Reviewing a minibinder for D,D-heptose 1,7-bisphosphate phosphatase

The target, bacterial D,D-heptose 1,7-bisphosphate phosphatase: MKTKIAFIDRDGALIEEPQDTFQVDRLDLLKILPGVIESLKLLRDQKYKLVMVTNQNGVGLTCFPTATFVEPQEEMLKIFKENGINFERVFVCPHLQEGGCDCRKPKTGLVDYFLTTVDLDRETSFMLGDRETDGQFAQNLDIRFFKVKTNKGIDLESLKSFISS

The starting binder, 79 residues: MLTLIDDVVEKLEEKFDDEEFKSSLRYFKDVMKGPDYDLDKEDIKNFAALFKWQWTRNGIDEDAVDEFYEEVEEELEEL

The site on the target spans a loop around V59 to P65, a helical face from T66 to L77, a strand from R89 to V92, a loop from P94 to C103, and a helix carrying G109, L110 and Y113. The binder's third helix lies against the first loop, the helical face and the strand. Its second helix reaches P94, C103, R89 and Y113, and its loop residue Y37 sits by L61 and L96.

All structures and outcomes here are computed, and no affinity has been measured. Each round makes swaps in the binder and compares the result with the reference, the best design so far. Residues numbered 59 and above are the target's unless stated otherwise; lower numbers are the binder's.

Round 1. Y27D with L50Q is predicted to weaken binding. In helix 2, Y27 rests on the target's C103 and G109 and hydrogen-bonds to the G109 backbone, whereas the short aspartate hardly reaches the surface. In helix 3, glutamine at 50 keeps V59 and T66 but loses F69 and P94. A polar amide probably suits this greasy patch poorly, though either swap could be responsible. The starting design remains the reference.

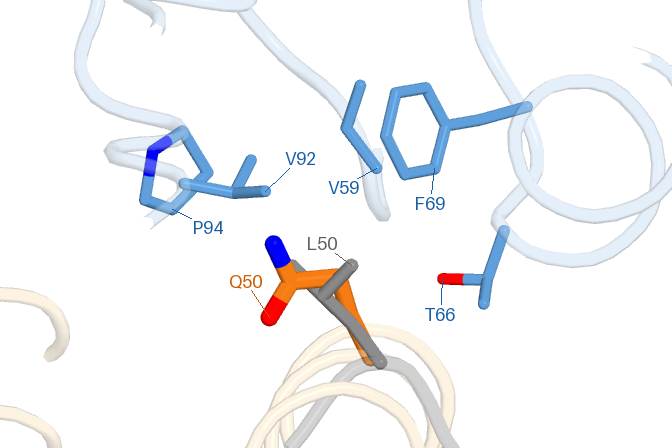
L50Q beside the target's V59, T66, F69 and P94, with the old side chain gray, the new one orange and target residues blue. Only one of the repeated predictions is pictured each time, with dashes for its possible hydrogen bonds; the text counts only contacts that most of the models share.

Round 2. With E20K and F47L, the predicted affinity for the target falls. E20, in helix 2, forms a salt bridge with the target's R89, and lysine puts a like charge there while giving up Y113. In helix 3, the smaller leucine at 47 still meets G60 and P94 but not L61. Repulsion and thinner packing are both plausible costs.

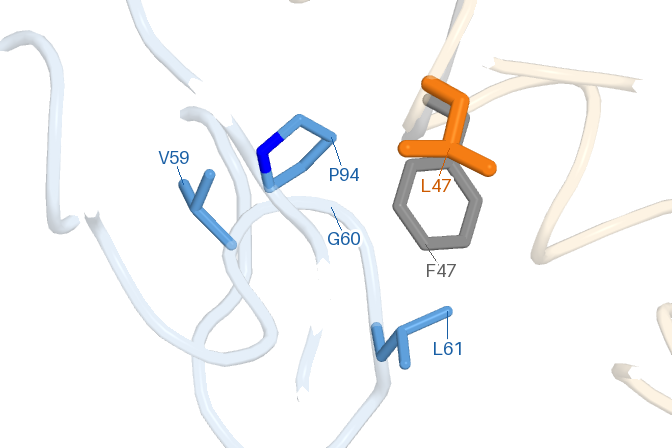
F47L with the target's V59, G60, L61 and P94.

Round 3. With D43L, L50F and Q54E, all in helix 3, the modelled hold on the target is about unchanged. L43 packs against the target's L61, which aspartate only grazes. F50 trades F69 for V92, while E54 keeps the hydrogen bond to the V92 backbone but stops packing on F91 and V92. Gains and losses may cancel, and the swaps are not kept.

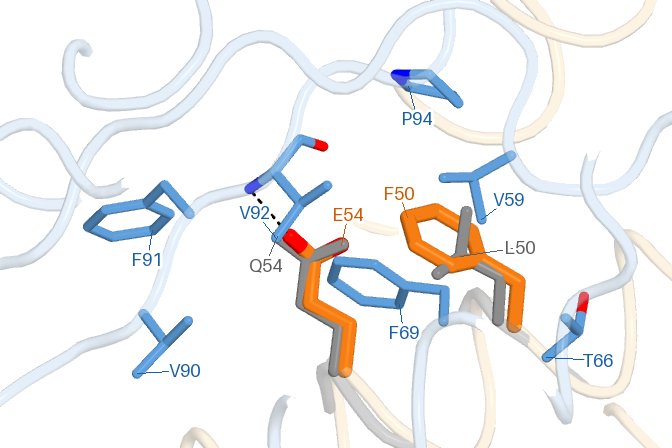
L50F and Q54E with the target's V59, T66, F69, F91, V92 and P94.

Round 4. The variant carrying V31I, N46L and R57Q is, as modelled, a weaker binder. I31, in helix 2, meets the target's P94 and H95 just as valine does. In helix 3, L46 adds packing on T62 and P65 but cannot make asparagine's side-chain hydrogen bond to the T66 backbone. Q57 touches V90 but gives up the salt bridge to E74 and the contact with L77. The lost polar pairings are the likelier cause.

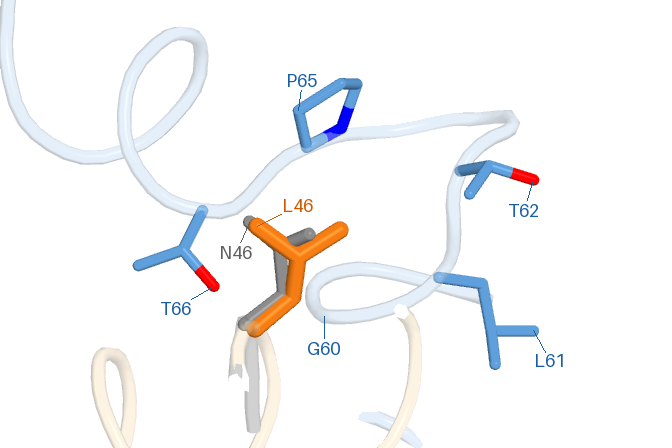
N46L with the target's G60, T62, P65 and T66.

Round 5. W53T with R57H is expected to weaken binding. The broad ring of W53 covers the target's F69, V70, Q73, E74 and V92 and hydrogen-bonds to E74; threonine reaches only V70. H57 finds the F87 backbone and V90 but loses the E74 salt bridge. Much of the cover on the target's helical face goes, which probably explains the drop.

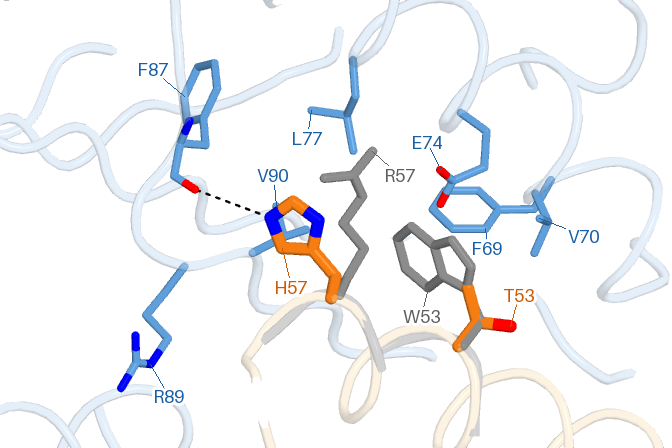
W53T and R57H with the target's F69, V70, E74, L77, F87 and V90.

Round 6. With D30S and D36K, the computed affinity stays about where it was. Position 30, in helix 2, only brushes the target's H95 with either side chain. In the following loop, D36 skims G100 and lysine makes no lasting contact. These edge positions seem to contribute little, and the reference stands.

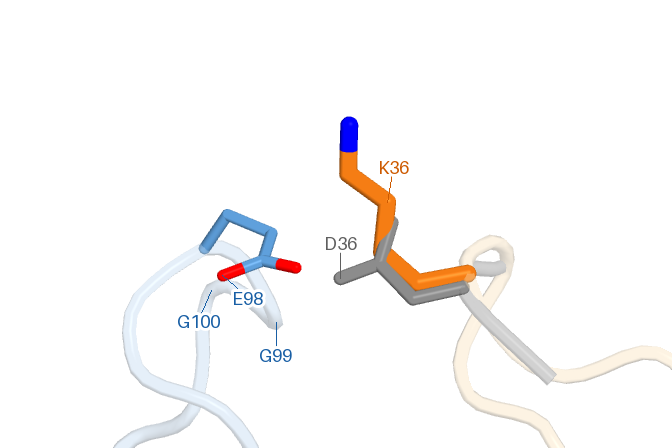
D36K near the target's E98, G99 and G100.

Round 7. With E20M and R57G, the binder's predicted hold loosens. Methionine still lies against the target's Y113 but has no charge to pair with R89. Glycine removes the side chain that reaches E74 and L77, and it may also destabilize helix 3. Both salt bridges go together, so their separate worth is unknown.

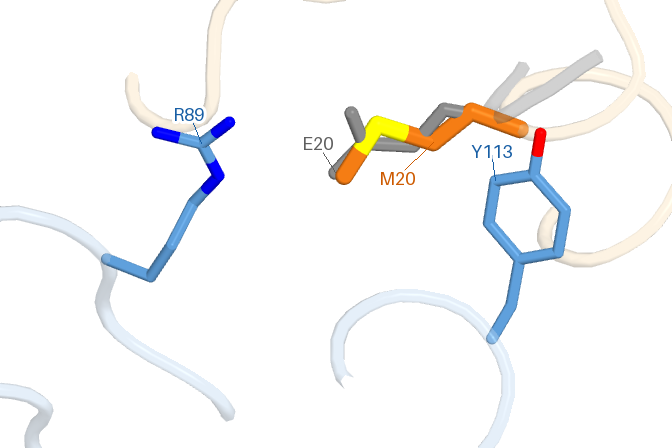
E20M with the target's R89 and Y113.

Round 8. The V31I and L50F variant appears a stronger binder in the model. I31 keeps valine's partners, the target's P94 and H95. F50 retains V59, T66 and P94 and reaches V92 in place of F69, while the binder's Y27 gains a hydrogen bond to D102. Larger hydrophobic side chains may fill the space around P94 better. Each swap has appeared in a round that brought no gain, so the accompanying swaps seem to matter. Both enter the reference.

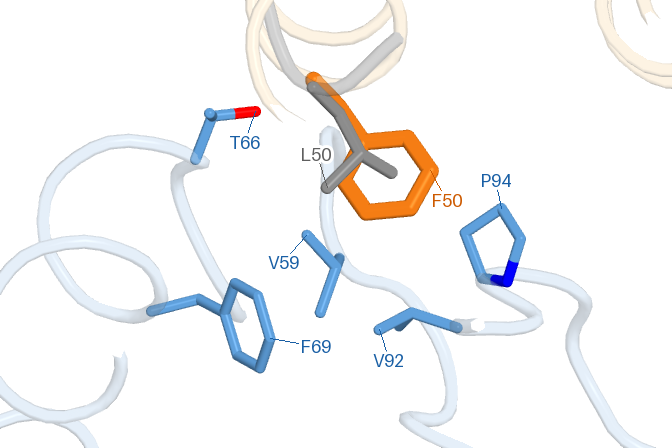
L50F with the target's V59, T66, F69, V92 and P94.

Round 9. F50I, W53F and N58T together are predicted to weaken binding sharply. In the reference, F50 and W53 cover the target from V59 to P94, and N58, also in helix 3, lies against R89 and hydrogen-bonds to the V90 backbone. The variant cannot be placed reliably on the target, so its contacts offer no explanation. Shrinking all three side chains may remove too much of the interface.

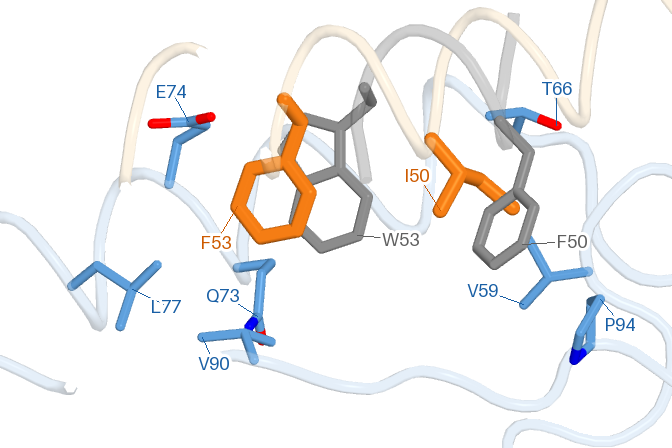
W53F and F50I with the target's V59, T66, Q73, E74, V90 and P94.

Round 10. With F47Q and W53Y, the expected affinity falls. Q47 gains a hydrogen bond to the target's V59 backbone but leaves L61. Y53 preserves the hydrogen bond to E74 and the packing on V70, yet loses F69, Q73 and V92. Polar contacts apparently do not make up for the lost hydrophobic cover.

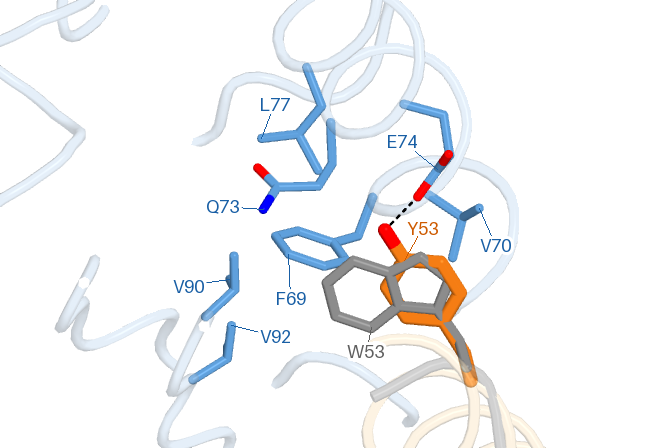
W53Y with the target's F69, V70, Q73, E74 and V92.

Round 11. With E20Y and Y37I, the modelled hold loosens. Y20 packs on the target's F91 and Y113 at the price of the R89 salt bridge. Y37 lies on L61 and L96 and, in this reference, hydrogen-bonds to the L96 backbone. Isoleucine has neither its reach nor its hydroxyl, and only grazes L96. Either loss could account for the result.

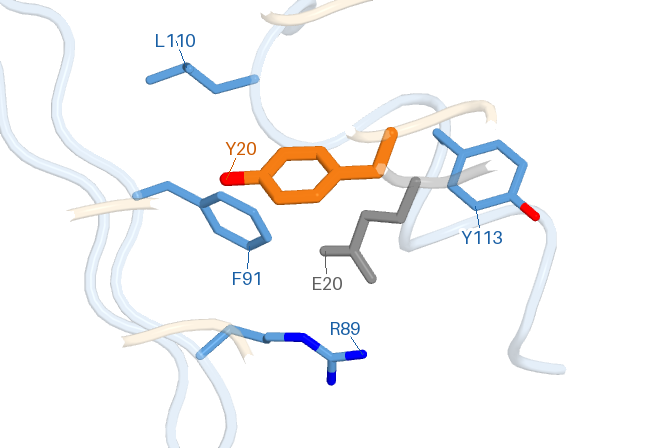
E20Y with the target's R89, F91 and Y113.

Round 12. The Y37Q and N58M variant is predicted to be a much weaker binder. Neither new side chain settles on the target. The binder loses Y37's contacts with L61 and L96, along with N58's contact with R89 and its hydrogen bond to the V90 backbone. These sit on opposite sides of the site, so the binder may be losing its footing at both edges.

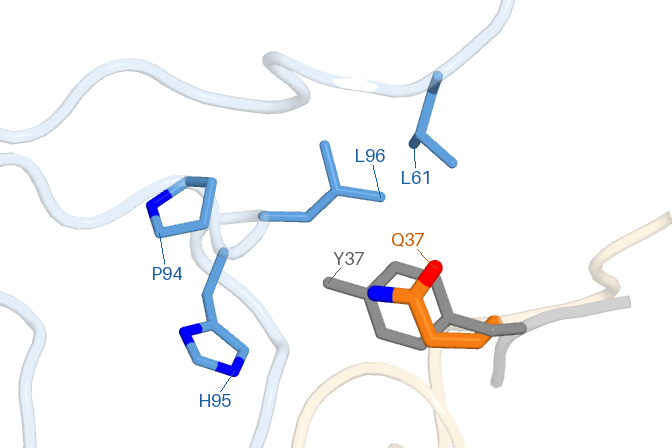
Y37Q with the target's L61, P94, H95 and L96.

Round 13. E19K, Y27I and Y37G are computed to weaken binding. K19, in helix 2, rests on the target's Y113 as glutamate does. I27 reaches L110 but abandons C103 and the hydrogen bonds to D102 and the G109 backbone, and G37 makes no lasting contact. The missing tyrosines are the more likely cause.

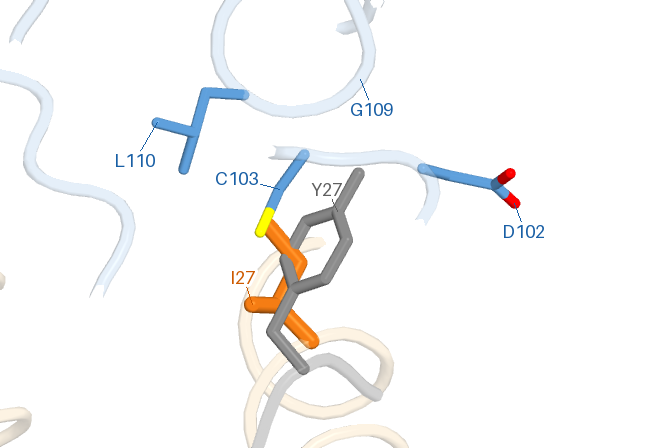
Y27I with the target's D102, C103, G109 and L110.

Round 14. With E19I and E20Y, the predicted affinity falls steeply. Both new side chains pack on the target's Y113, but the R89 salt bridge is gone. The binder's Y27 and Y37 also lose their hydrogen bonds to D102 and L96, perhaps because helix 2 shifts. The contacts do not fully explain why this drop exceeds that of round 11, which also has E20Y.

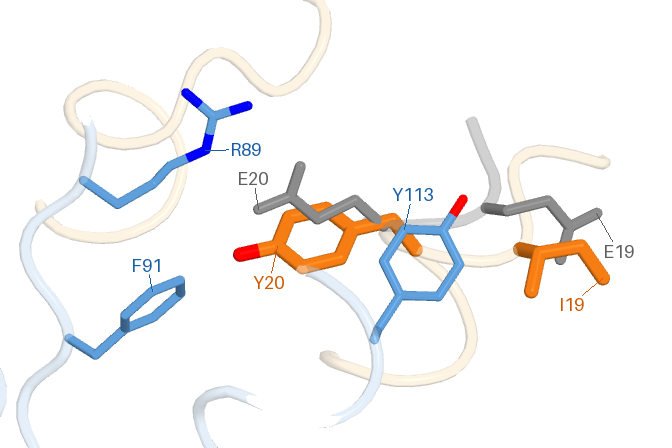
E20Y and E19I with the target's R89, F91 and Y113.

Round 15. With G34S, N46D and F47M, the modelled hold tightens. Loop position 34 stays clear of the target. D46 keeps asparagine's hydrogen bonds, adds one to the T66 side chain and packs on P65 and T66. A carboxylate is a good acceptor for a backbone amide and a threonine hydroxyl. M47 keeps G60 and L61, reaches P94, and allows a backbone-to-backbone hydrogen bond with G60. The helix 3 pair probably supplies the gain, though no swap is tested alone. All three join the reference.

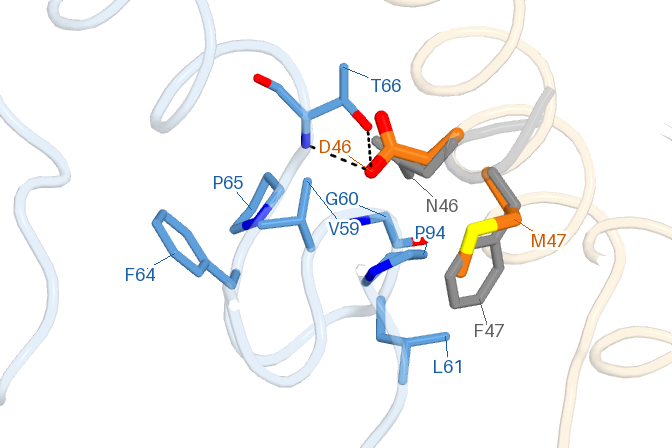
N46D and F47M with the target's G60, L61, P65, T66 and P94.

Round 16. The E20R and Y27F variant is expected to be a weaker binder. R20 keeps the target's Y113 but brings positive charge close to R89. F27 still packs on C103 and L110, but without a hydroxyl it cannot hydrogen-bond to D102 or the G109 backbone. Both swaps keep some packing and lose polar pairings, which suggests that shape alone is not enough here.

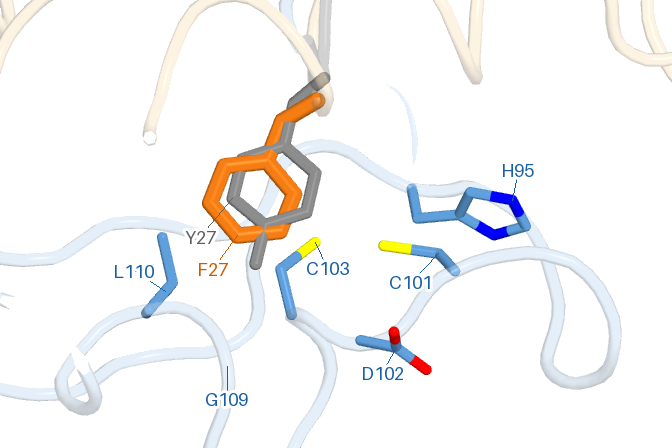
Y27F with the target's H95, D102, C103, G109 and L110.

Round 17. L39I with Q54Y is predicted to improve binding. Loop position 39 only skims the target's L61 before and after. Y54 gives up glutamine's hydrogen bond to the V92 backbone and packs on F91 as well as V92, while the binder's F50 gains F69 and its I31 regains P94. An aromatic ring plausibly suits this hydrophobic strand, though L39I may contribute indirectly. Both swaps go into the reference.

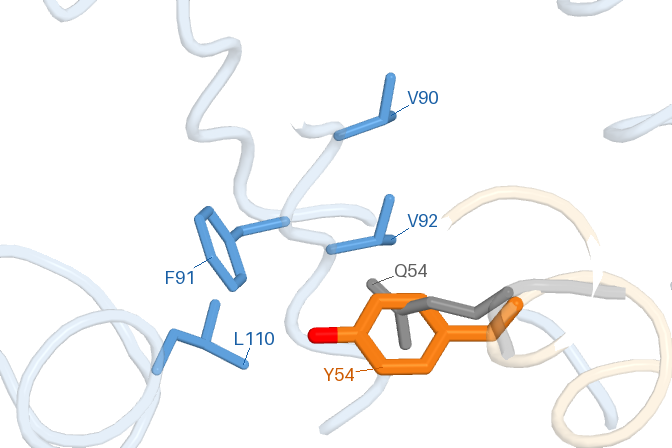
Q54Y with the target's V90, F91, V92 and L110.

Round 18. With D43E and E75R, the computed affinity stays about where it was. By now D43 packs on the target's L61 and hydrogen-bonds to the backbone and side chain of T62, and the longer glutamate does the same. The binder's position 75, in helix 4, is away from the interface with either charge. Neither swap is kept.

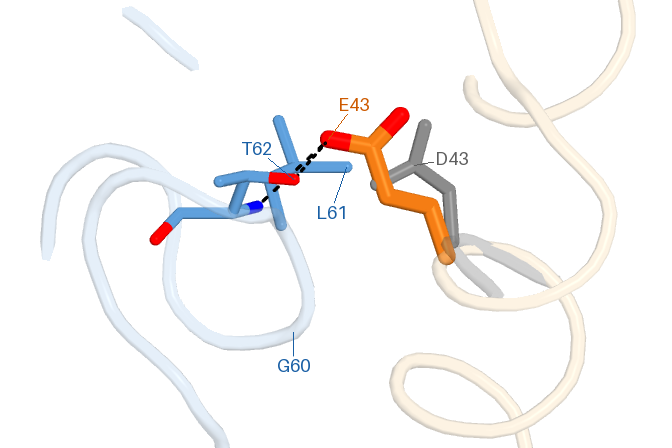
D43E with the target's G60, L61 and T62.

The best design overall comes from round 17 and carries V31I, G34S, L39I, N46D, F47M, L50F and Q54Y. It is predicted to bind far better than the start, with a confidently modelled interface.

Its sequence: MLTLIDDVVEKLEEKFDDEEFKSSLRYFKDIMKSPDYDIDKEDIKDMAAFFKWYWTRNGIDEDAVDEFYEEVEEELEEL

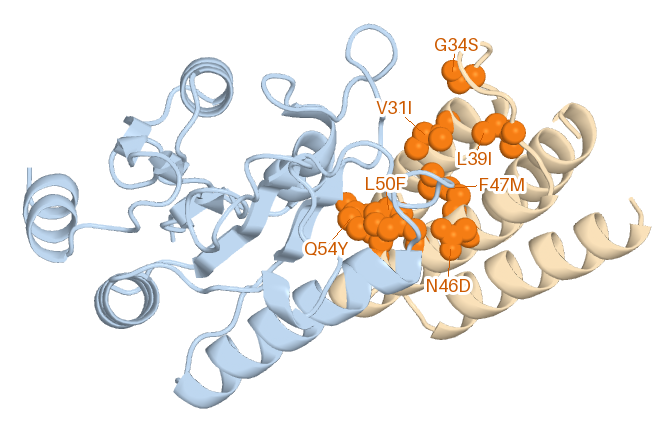
The final complex, with the target pale blue, the binder pale orange and the side chains that differ from the start as orange spheres.

Every round combines swaps, so what this target wants is inferred from patterns across them. At the center, the predictions favor large hydrophobic side chains on the binder: phenylalanine at 50 among the target's V59, F69, V92 and P94, tryptophan at 53 across its helical face, and tyrosine at 54 on F91 and V92. Methionine at 47 against G60 and L61, and isoleucine at 31 against P94 and H95, extend that surface.

Around it, they favor well-matched polar groups. These are glutamate at 20 opposite the target's R89, arginine at 57 opposite E74, aspartate at 46 by T66, and asparagine at 58 on the V90 backbone. Tyrosines at 27 and 37 supply both a ring and a hydroxyl, near G109 and L96 respectively. Either acid serves at 43, and the binder's positions 30, 36 and 75 appear tolerant.

The predictions argue against positive charge beside the target's R89, giving up either salt bridge, a smaller side chain at 53, glutamine at 47 or 50, and replacing Y27, Y37 or N58.